Interviewer: The target is a DUF7296 domain-containing protein: MYFTFYQSNPGGFTIVNDSVCDVVIIETDTADQANKKAEEIGIYFDGCSTGNDCPCCGDRWDAQYSDDKGTEEPELYGVPVYEVKSGLFRSQAYIYHLDGTKEVVNFRDN

The starting antibody Fv, numbered sequentially along each chain, is: VH: QVQLQQSGPELVKPGASVKISCKASGYDFTKYAISWVKQRPGEGPEWIGRINPKDGSSSSTGKFKDKATLTADKSSNTAYIHLSSLTSEDSAVYFCARIRSSGTLDYWGQGTTLTVSS VL: DIQMTQSPASLSASVGEAVTITCRLSENIEPEIAWYQQKQGKSPQLLVYRIVKLGEGVPSRFSGSGSGTQFSLKINSLQPEDFGTYYCQHSYDNLFTFGGGTKLEIK

Backbone model:
């Protein structure tokens, strides 16, 4: 199942590097496994509590609820990730597949 | 388990002030901002503002900036709303709610009924 | 300011039916719509966030959808516990706005 992690922009910026970007999608069996894999990739939860994030905007990342079932296909806001069009704030997603591969999906032009 | 426990009902006279509390448990109080929401009988919720318990910063809508003062006490894990110069228009249920990133209110207090009566 | 119109204002349906509630915005601000259920005399409860994701413990008969300026909450196979009032909500520029509500009653 696929679990979508959305990056907020505390402090007015998002982190984009080889491991994370605005949208990170992780394929695992459960939400708890997705959260664990997310931390291994470099996603951090509780950023305001640990001092990694500014409290004015809240945490950069939220963990999935443990009962979240995920989706059968990678998606953004209910749209299959390969069909997503570039928007005001998001242009790409990273997908970490169960087989260990990482895929970069650039959103479609309008 | 995340809980937001609010103070009990208030019956006050016009012109008075009141302070409503919201005690958080089951999570790190400084991790999430707390919203305050007003709901009059038969009406939808109306957002008042938020308090960031880590640094004490707050903001509210223009409608409430002279009516409501939002504070937090980290040592007691409690957020407060202070309502001043009360009129019958202030009679409502007041909720606190935790703000998750994405602007979502994921846990709500039980509500505090305020009745302003002469 | 961003106007938010929720429809219908009230709706009657029977147990087992499906219903759809709609929320429209005056502008496309790429909003992350949330939906709440409020039972009489209770606080609102989160149902849906980020347009499509279910809140904790929310049954799969609830689903959210939408894009642009129109967003919907669908309830498949209504249960007796689903009757109450539903609100959409967005945040923009650090302000939170709720829809006017939809009262869902038993037919």
């Amino acid at each position: 199942m696929y679990f979508t992690f959305y990056q907020s922009n505390p402090g007015g910026f998002t982190i984009v590097n080889d491991s994370v970007c605005d949208v990170v999608i992780i394929e695992t069996d459960t939400a708890d496994q997705a959260n664990k894999k997310a931390e291994e990739i470099g996603i951090y939860f509780d950023g305001c509590s640990t001092g990694n994030d500014c409290p004015c905007c809240g945490d950069r990342w939220d963990a999935q609820y443990s009962d979240d079932k995920g989706t059968e296909e990678p998606e953004l806001y209910g749209v299959p990730v390969y069909e997503v069009k570039s928007g005001l704030f998001r242009s790409q997603a990273y997908i970490y597949h169960l087989d260990g591969t990482k895929e970069v999906v650039n959103f479609r032009d309008n | 388990q995340v809980q937001l426990q609010q103070s009990g009902p208030e019956l006050v006279k016009p012109g008075a002030s009141v302070k409503i509390s919201c005690k958080a448990s089951g999570y790190d109080f400084t991790k999430y901002a707390i919203s305050w929401v007003k709901q009059r009988p038969g009406e939808g919720p109306e957002w008042i503002g938020r308090i960031n318990p880590k640094d004490g910063s707050s903001s509210s809508t223009g409608k409430f900036k002279d009516k409501a003062t939002l504070t937090a006490d980290k040592s007691s894990n409690t957020a407060y709303i202070h309502l001043s110069s009360l009129t019958s228009e202030d009679s409502a249920v007041y909720f606190c709610a935790r703000i998750r990133s994405s602007g979502t209110l994921d846990y709500w207090g039980q509500g505090t009924t305020l009745t302003v009566s002469s | 300011d961003i106007q938010m119109t929720q429809s219908p204002a009230s709706l009657s349906a029977s147990v087992g039916e499906a219903v759809t509630i709609t929320c429209r915005l005056s502008e496309n601000i790429e909003p992350e719509i949330a939906w709440y259920q409020q039972k009489q005399g209770k606080s609102p409860q989160l149902l849906v966030y980020r347009i499509v994701k279910l809140g904790e413990g929310v049954p799969s008969r609830f689903s959210g959808s939408g894009s642009g300026t129109q967003f919907s909450l669908k309830i498949n196979s209504l249960q007796p516990e689903d009757f109450g009032t539903y609100y959409c909500q967005h945040s923009y520029d650090n302000l939170f706005t709720f829809g006017g509500g939809t009262k869902l009653e038993i037919k």

Where do they meet?

Designer: Mostly on the target's loops. The heavy chain reaches target D46, P55, D62 and Y65. The light chain gathers around target Y65 and Y77 and forms salt bridges with target D68 and R90. All structures and outcomes here are a structural model's predictions, plausible but never measured.

Interviewer: In the first round, does light-chain E30->V + K53->V reduce affinity?

Designer: Yes, predicted affinity falls sharply, so the starting design remains the current lead. Light-chain E30 hydrogen-bonds to the backbone of target L88, while light-chain K53 bonds to target Q64 and pairs with target D68. Valine side chains can do none of this. That may explain the drop, but the variant cannot be placed reliably, and neither edit is isolated.

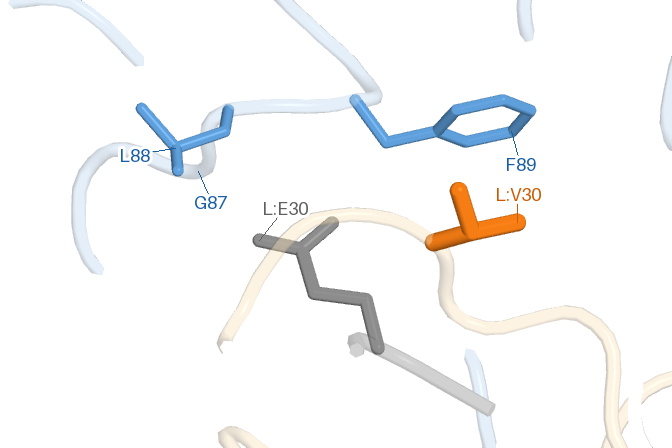
Light-chain E30->V beside target G87, L88 and F89, with the old side chain gray, the new one orange and target residues blue. The close-ups each come from a single predicted structure, whose polar contacts are dashed; the text counts only contacts that most of the models share.

Interviewer: Does light-chain I29->L make a better or a worse binder?

Designer: A better one, as modelled, and it becomes the current lead. Isoleucine has no stable contact, whereas leucine, branching farther from the backbone, grazes target F89. Light-chain P31 also settles against target Y77, while light-chain E30 stops resting on target L88. The benefit may come from how the whole loop sits.

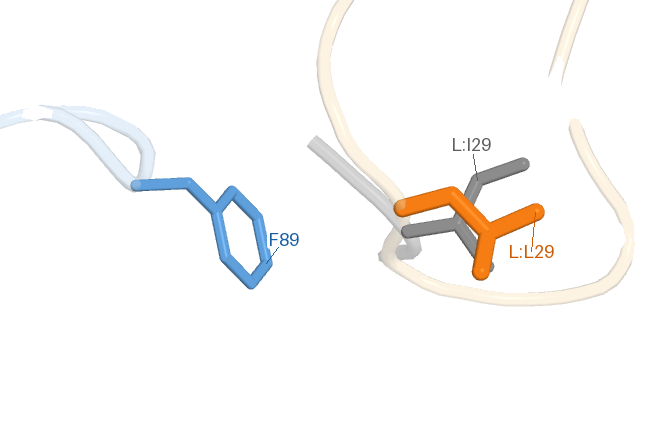
Light-chain I29->L beside target F89.

Interviewer: Does light-chain N94->F weaken binding?

Designer: No, predicted binding looks unaffected, and the edit is not kept. Asparagine brushes target C56, and the larger ring lies against target C57. With one heavy-chain contact gained and another lost, the added packing brings no clear benefit.

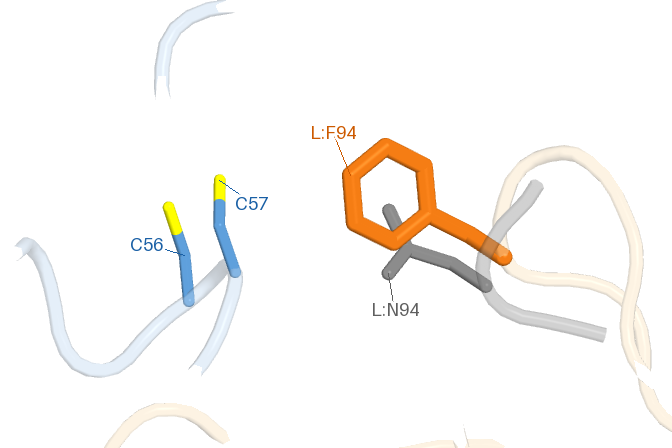
Light-chain N94->F beside target C56 and C57.

Interviewer: How would you categorise heavy-chain D55->E?

Designer: Affinity-neutral in the prediction, so aspartate stays. Both acids rest against target P55, and the extra carbon preserves the charge without finding a new partner.

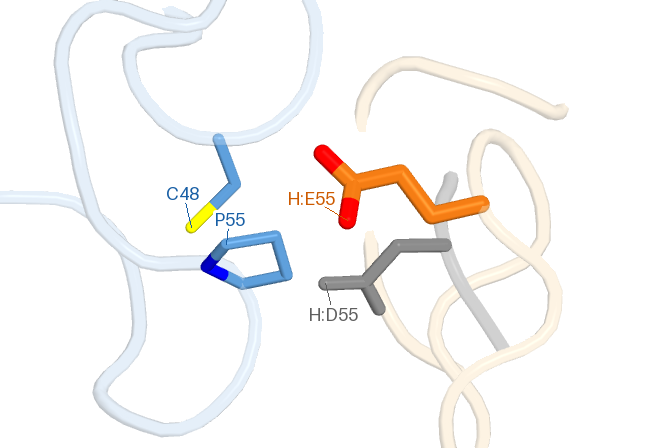
Heavy-chain D55->E beside target C48 and P55.

Interviewer: Would heavy-chain K54->A tighten or loosen the grip?

Designer: Neither is expected, and the current lead stands. There, lysine lies against target S49 and hydrogen-bonds to its backbone. Alanine gives up both contacts, which suggests they contribute little overall.

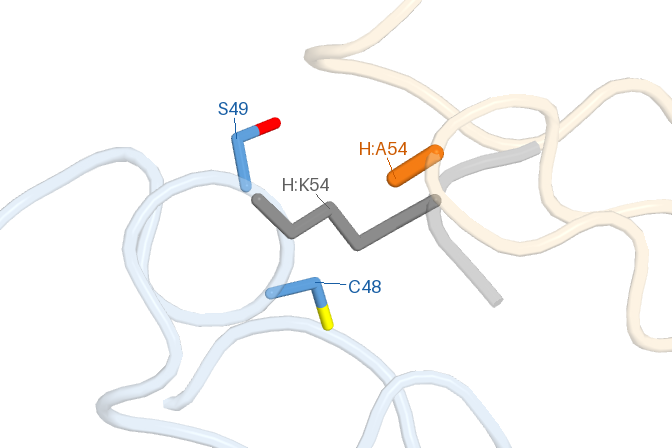
Heavy-chain K54->A beside target C48 and S49.

Interviewer: Does light-chain Y49->V reduce affinity?

Designer: No, computed affinity stays about level, and tyrosine is retained. This framework ring leans on target Y65, a contact valine loses. The binder also shifts, with heavy-chain K31 trading its salt bridge to target D46 for packing against target C48 and S49, which may compensate.

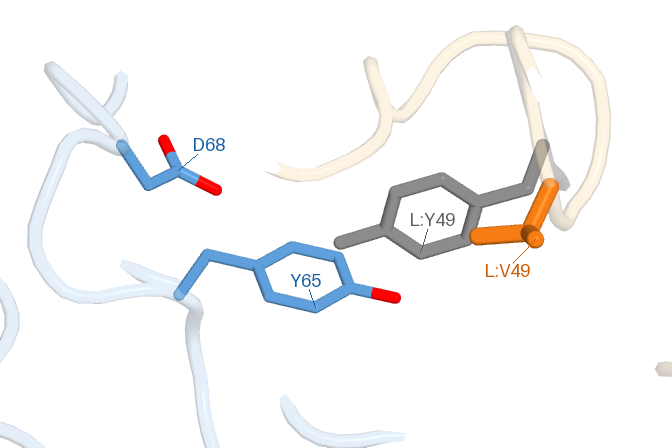
Light-chain Y49->V beside target Y65 and D68.

Interviewer: Is the binder better or worse with heavy-chain S57->I + light-chain L29->D?

Designer: Worse, by prediction, so both are dropped. Heavy-chain 57 loses its faint contact with target P55, light-chain 29 loses its own with target F89, and the binder shifts. Putting a charge where leucine approaches an aromatic ring could be costly, although the pair does not separate the causes.

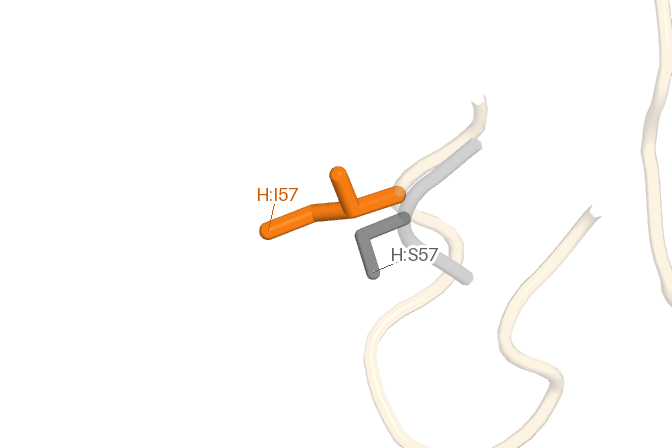
Heavy-chain S57->I, with the old binder overlaid on the new pose and no target residue near enough to draw.

Interviewer: Does heavy-chain S57->Q weaken binding?

Designer: No, modelled binding is about the same, and serine stays. Glutamine also loses the slight contact with target P55, so that contact seems dispensable. This points tentatively to the light-chain aspartate as the previous round's problem.

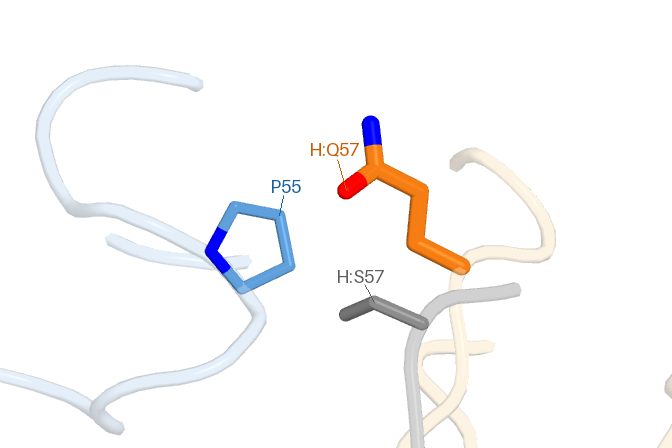
Heavy-chain S57->Q beside target P55.

Interviewer: Which category fits heavy-chain R50->Q?

Designer: Affinity-neutral, as computed, so it is set aside. Arginine only skims target C56, C57 and G58, and glutamine makes no lasting contact. Several heavy-chain contacts with target S49 disappear, perhaps offset by new packing against target P55 and F89.

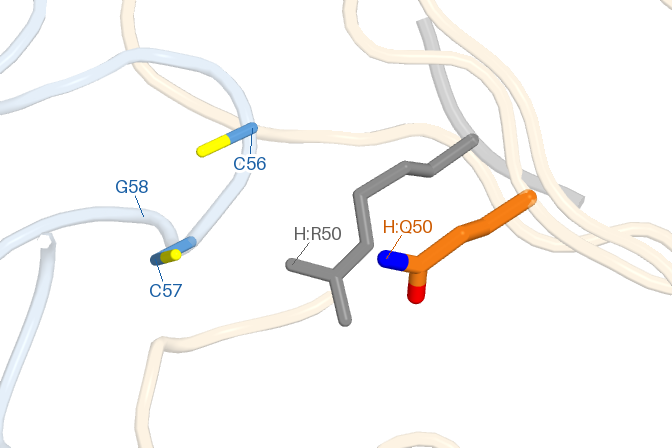
Heavy-chain R50->Q beside target C56, C57 and G58.

Interviewer: Would heavy-chain D55->I tighten the grip or loosen it?

Designer: Neither, in the model, and the current lead holds. Isoleucine loses aspartate's contact with target P55. Together with the glutamate result, this suggests a tolerant position that does not need its charge.

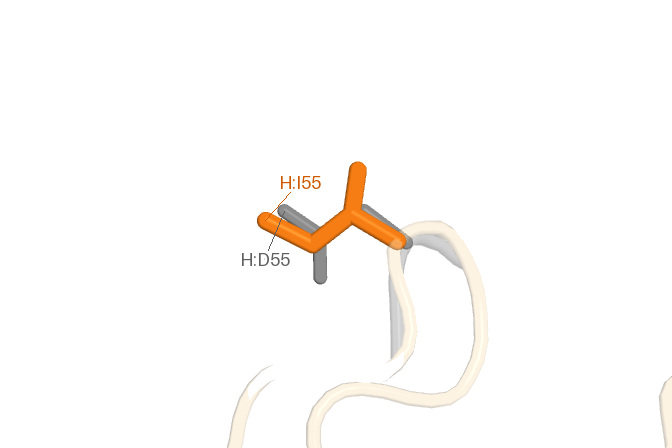
Heavy-chain D55->I, with the old binder overlaid on the new pose and no target residue near enough to draw.

Interviewer: Does heavy-chain R50->Y + light-chain I51->Q reduce affinity?

Designer: Yes, predicted affinity drops, and neither is kept. Tyrosine sits more fully against target C56 than arginine does, but heavy-chain hydrogen bonds to target S49 are lost. Glutamine still meets target Y77, though a polar amide may suit that ring less than isoleucine. Either edit could be responsible.

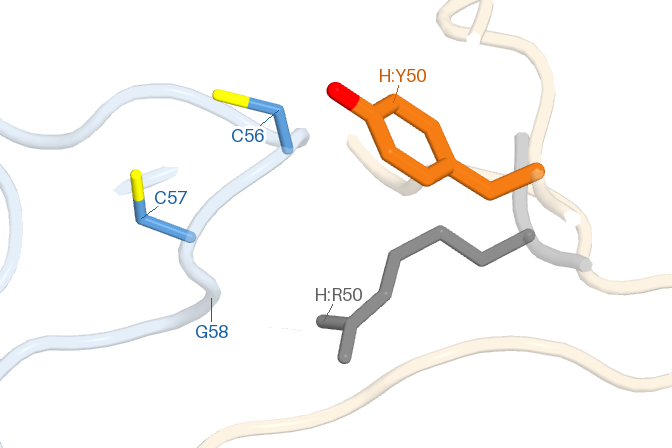
Heavy-chain R50->Y beside target C56, C57 and G58.

Interviewer: Does heavy-chain T104->I give a better or a worse binder?

Designer: A better one in the prediction, and it joins light-chain L29 in the current lead. Threonine, in the third heavy-chain binding loop, has no consistent contact, while isoleucine just reaches target D62. The binder shifts, bringing heavy-chain K31 and Y32 against target C48 and breaking the former's salt bridge with target D46. Similar changes accompany earlier rounds that bring no gain, so the contacts do not really explain this one.

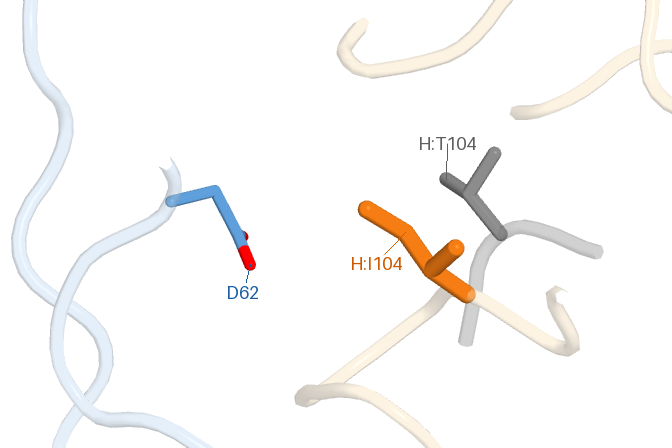
Heavy-chain T104->I beside target D62.

Interviewer: Does heavy-chain N52->M weaken binding?

Designer: Yes, it is predicted to, so asparagine stays. Asparagine lightly touches target P55 and C56, while the longer methionine presses against target C48 and P55. The binder moves, and despite gains elsewhere, heavy-chain K31 and Y32 lose target C48. Methionine may be displacing useful neighbours.

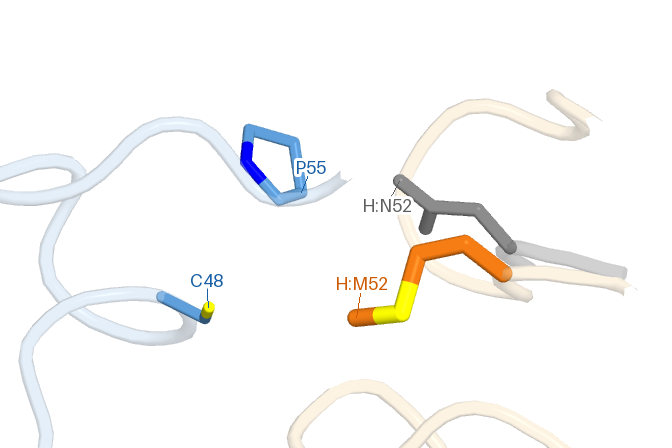
Heavy-chain N52->M beside target C48 and P55, with the old binder overlaid on the new pose.

Interviewer: How do you categorise heavy-chain A33->S?

Designer: Affinity-neutral, as modelled, and it is not carried forward. Alanine grazes target P55, and serine's hydroxyl bonds to that residue's backbone. The new bond may only repay the cost of taking the hydroxyl out of water.

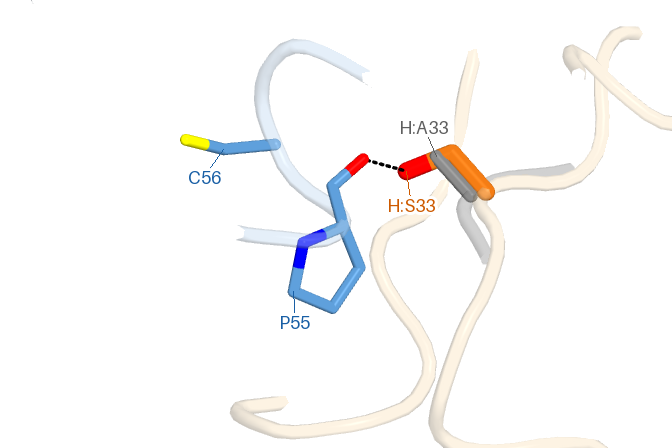
Heavy-chain A33->S beside target P55 and C56.

Interviewer: Would light-chain I51->L + E56->Y tighten or loosen the grip?

Designer: Tighten it, according to the model, and both enter the current lead. Leucine keeps isoleucine's hydrophobic contact with target Y77. Glutamate rests only on target Y65, whereas the broad, uncharged tyrosine also covers target D67 and may ease repulsion near that acid. Light-chain E30 and E32 also gain contacts with target Y77. Neither edit can take the credit alone.

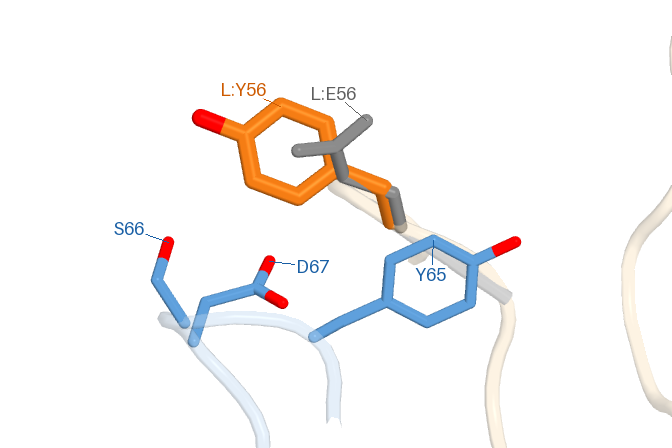
Light-chain E56->Y beside target Y65, S66 and D67.

Interviewer: Does light-chain E30->W reduce affinity?

Designer: No, expected affinity is comparable, so glutamate stays. It touches target F89, hydrogen-bonds to target Y77 and forms a salt bridge with target R90. Tryptophan lies against target F89 and R90, and light-chain N28 regains contact with target F89. Packing seems to make up for the lost polar bonds.

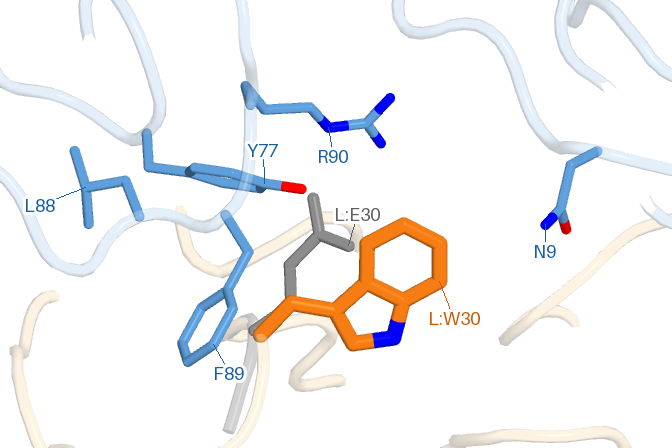
Light-chain E30->W beside target Y77, L88, F89 and R90.

Interviewer: Which design is best overall?

Designer: The one carrying heavy-chain T104->I and light-chain I29->L + I51->L + E56->Y. It is predicted to bind far better than the start, with a confidently modelled interface: VH: QVQLQQSGPELVKPGASVKISCKASGYDFTKYAISWVKQRPGEGPEWIGRINPKDGSSSSTGKFKDKATLTADKSSNTAYIHLSSLTSEDSAVYFCARIRSSGILDYWGQGTTLTVSS VL: DIQMTQSPASLSASVGEAVTITCRLSENLEPEIAWYQQKQGKSPQLLVYRLVKLGYGVPSRFSGSGSGTQFSLKINSLQPEDFGTYYCQHSYDNLFTFGGGTKLEIK

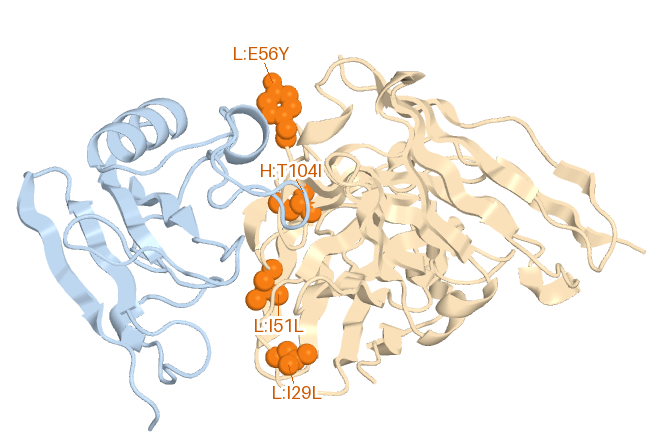
The final complex, with the target pale blue, the binder pale orange and side chains that differ from the start as orange spheres.

Interviewer: What does this target want from a binder?

Designer: The predictions favor nonpolar packing around its aromatic residues: light-chain L29 near target F89, light-chain P31, L51 and V52 against target Y77, and light-chain Y56 over target Y65. They also prefer isoleucine to threonine at heavy-chain 104.

Complementary charges surround that packing. Light-chain E30 and E32 pair with target R90, although tryptophan serves comparably at 30. Light-chain R50 and K53 pair with target D62 and D68 respectively, and heavy-chain R100 with target D46 and D59. Heavy-chain K31 and Y32 cover target C48 and S49, and the compact heavy-chain N52 meets target C56.

The predictions argue against methionine at heavy-chain 52. Less certainly, since these come from paired edits, they discourage valines at light-chain 30 and 53, aspartate at light-chain 29 and glutamine at light-chain 51. Single edits at heavy-chain 54, 55 and 57 change little, and an extra contact does not by itself mean stronger predicted binding.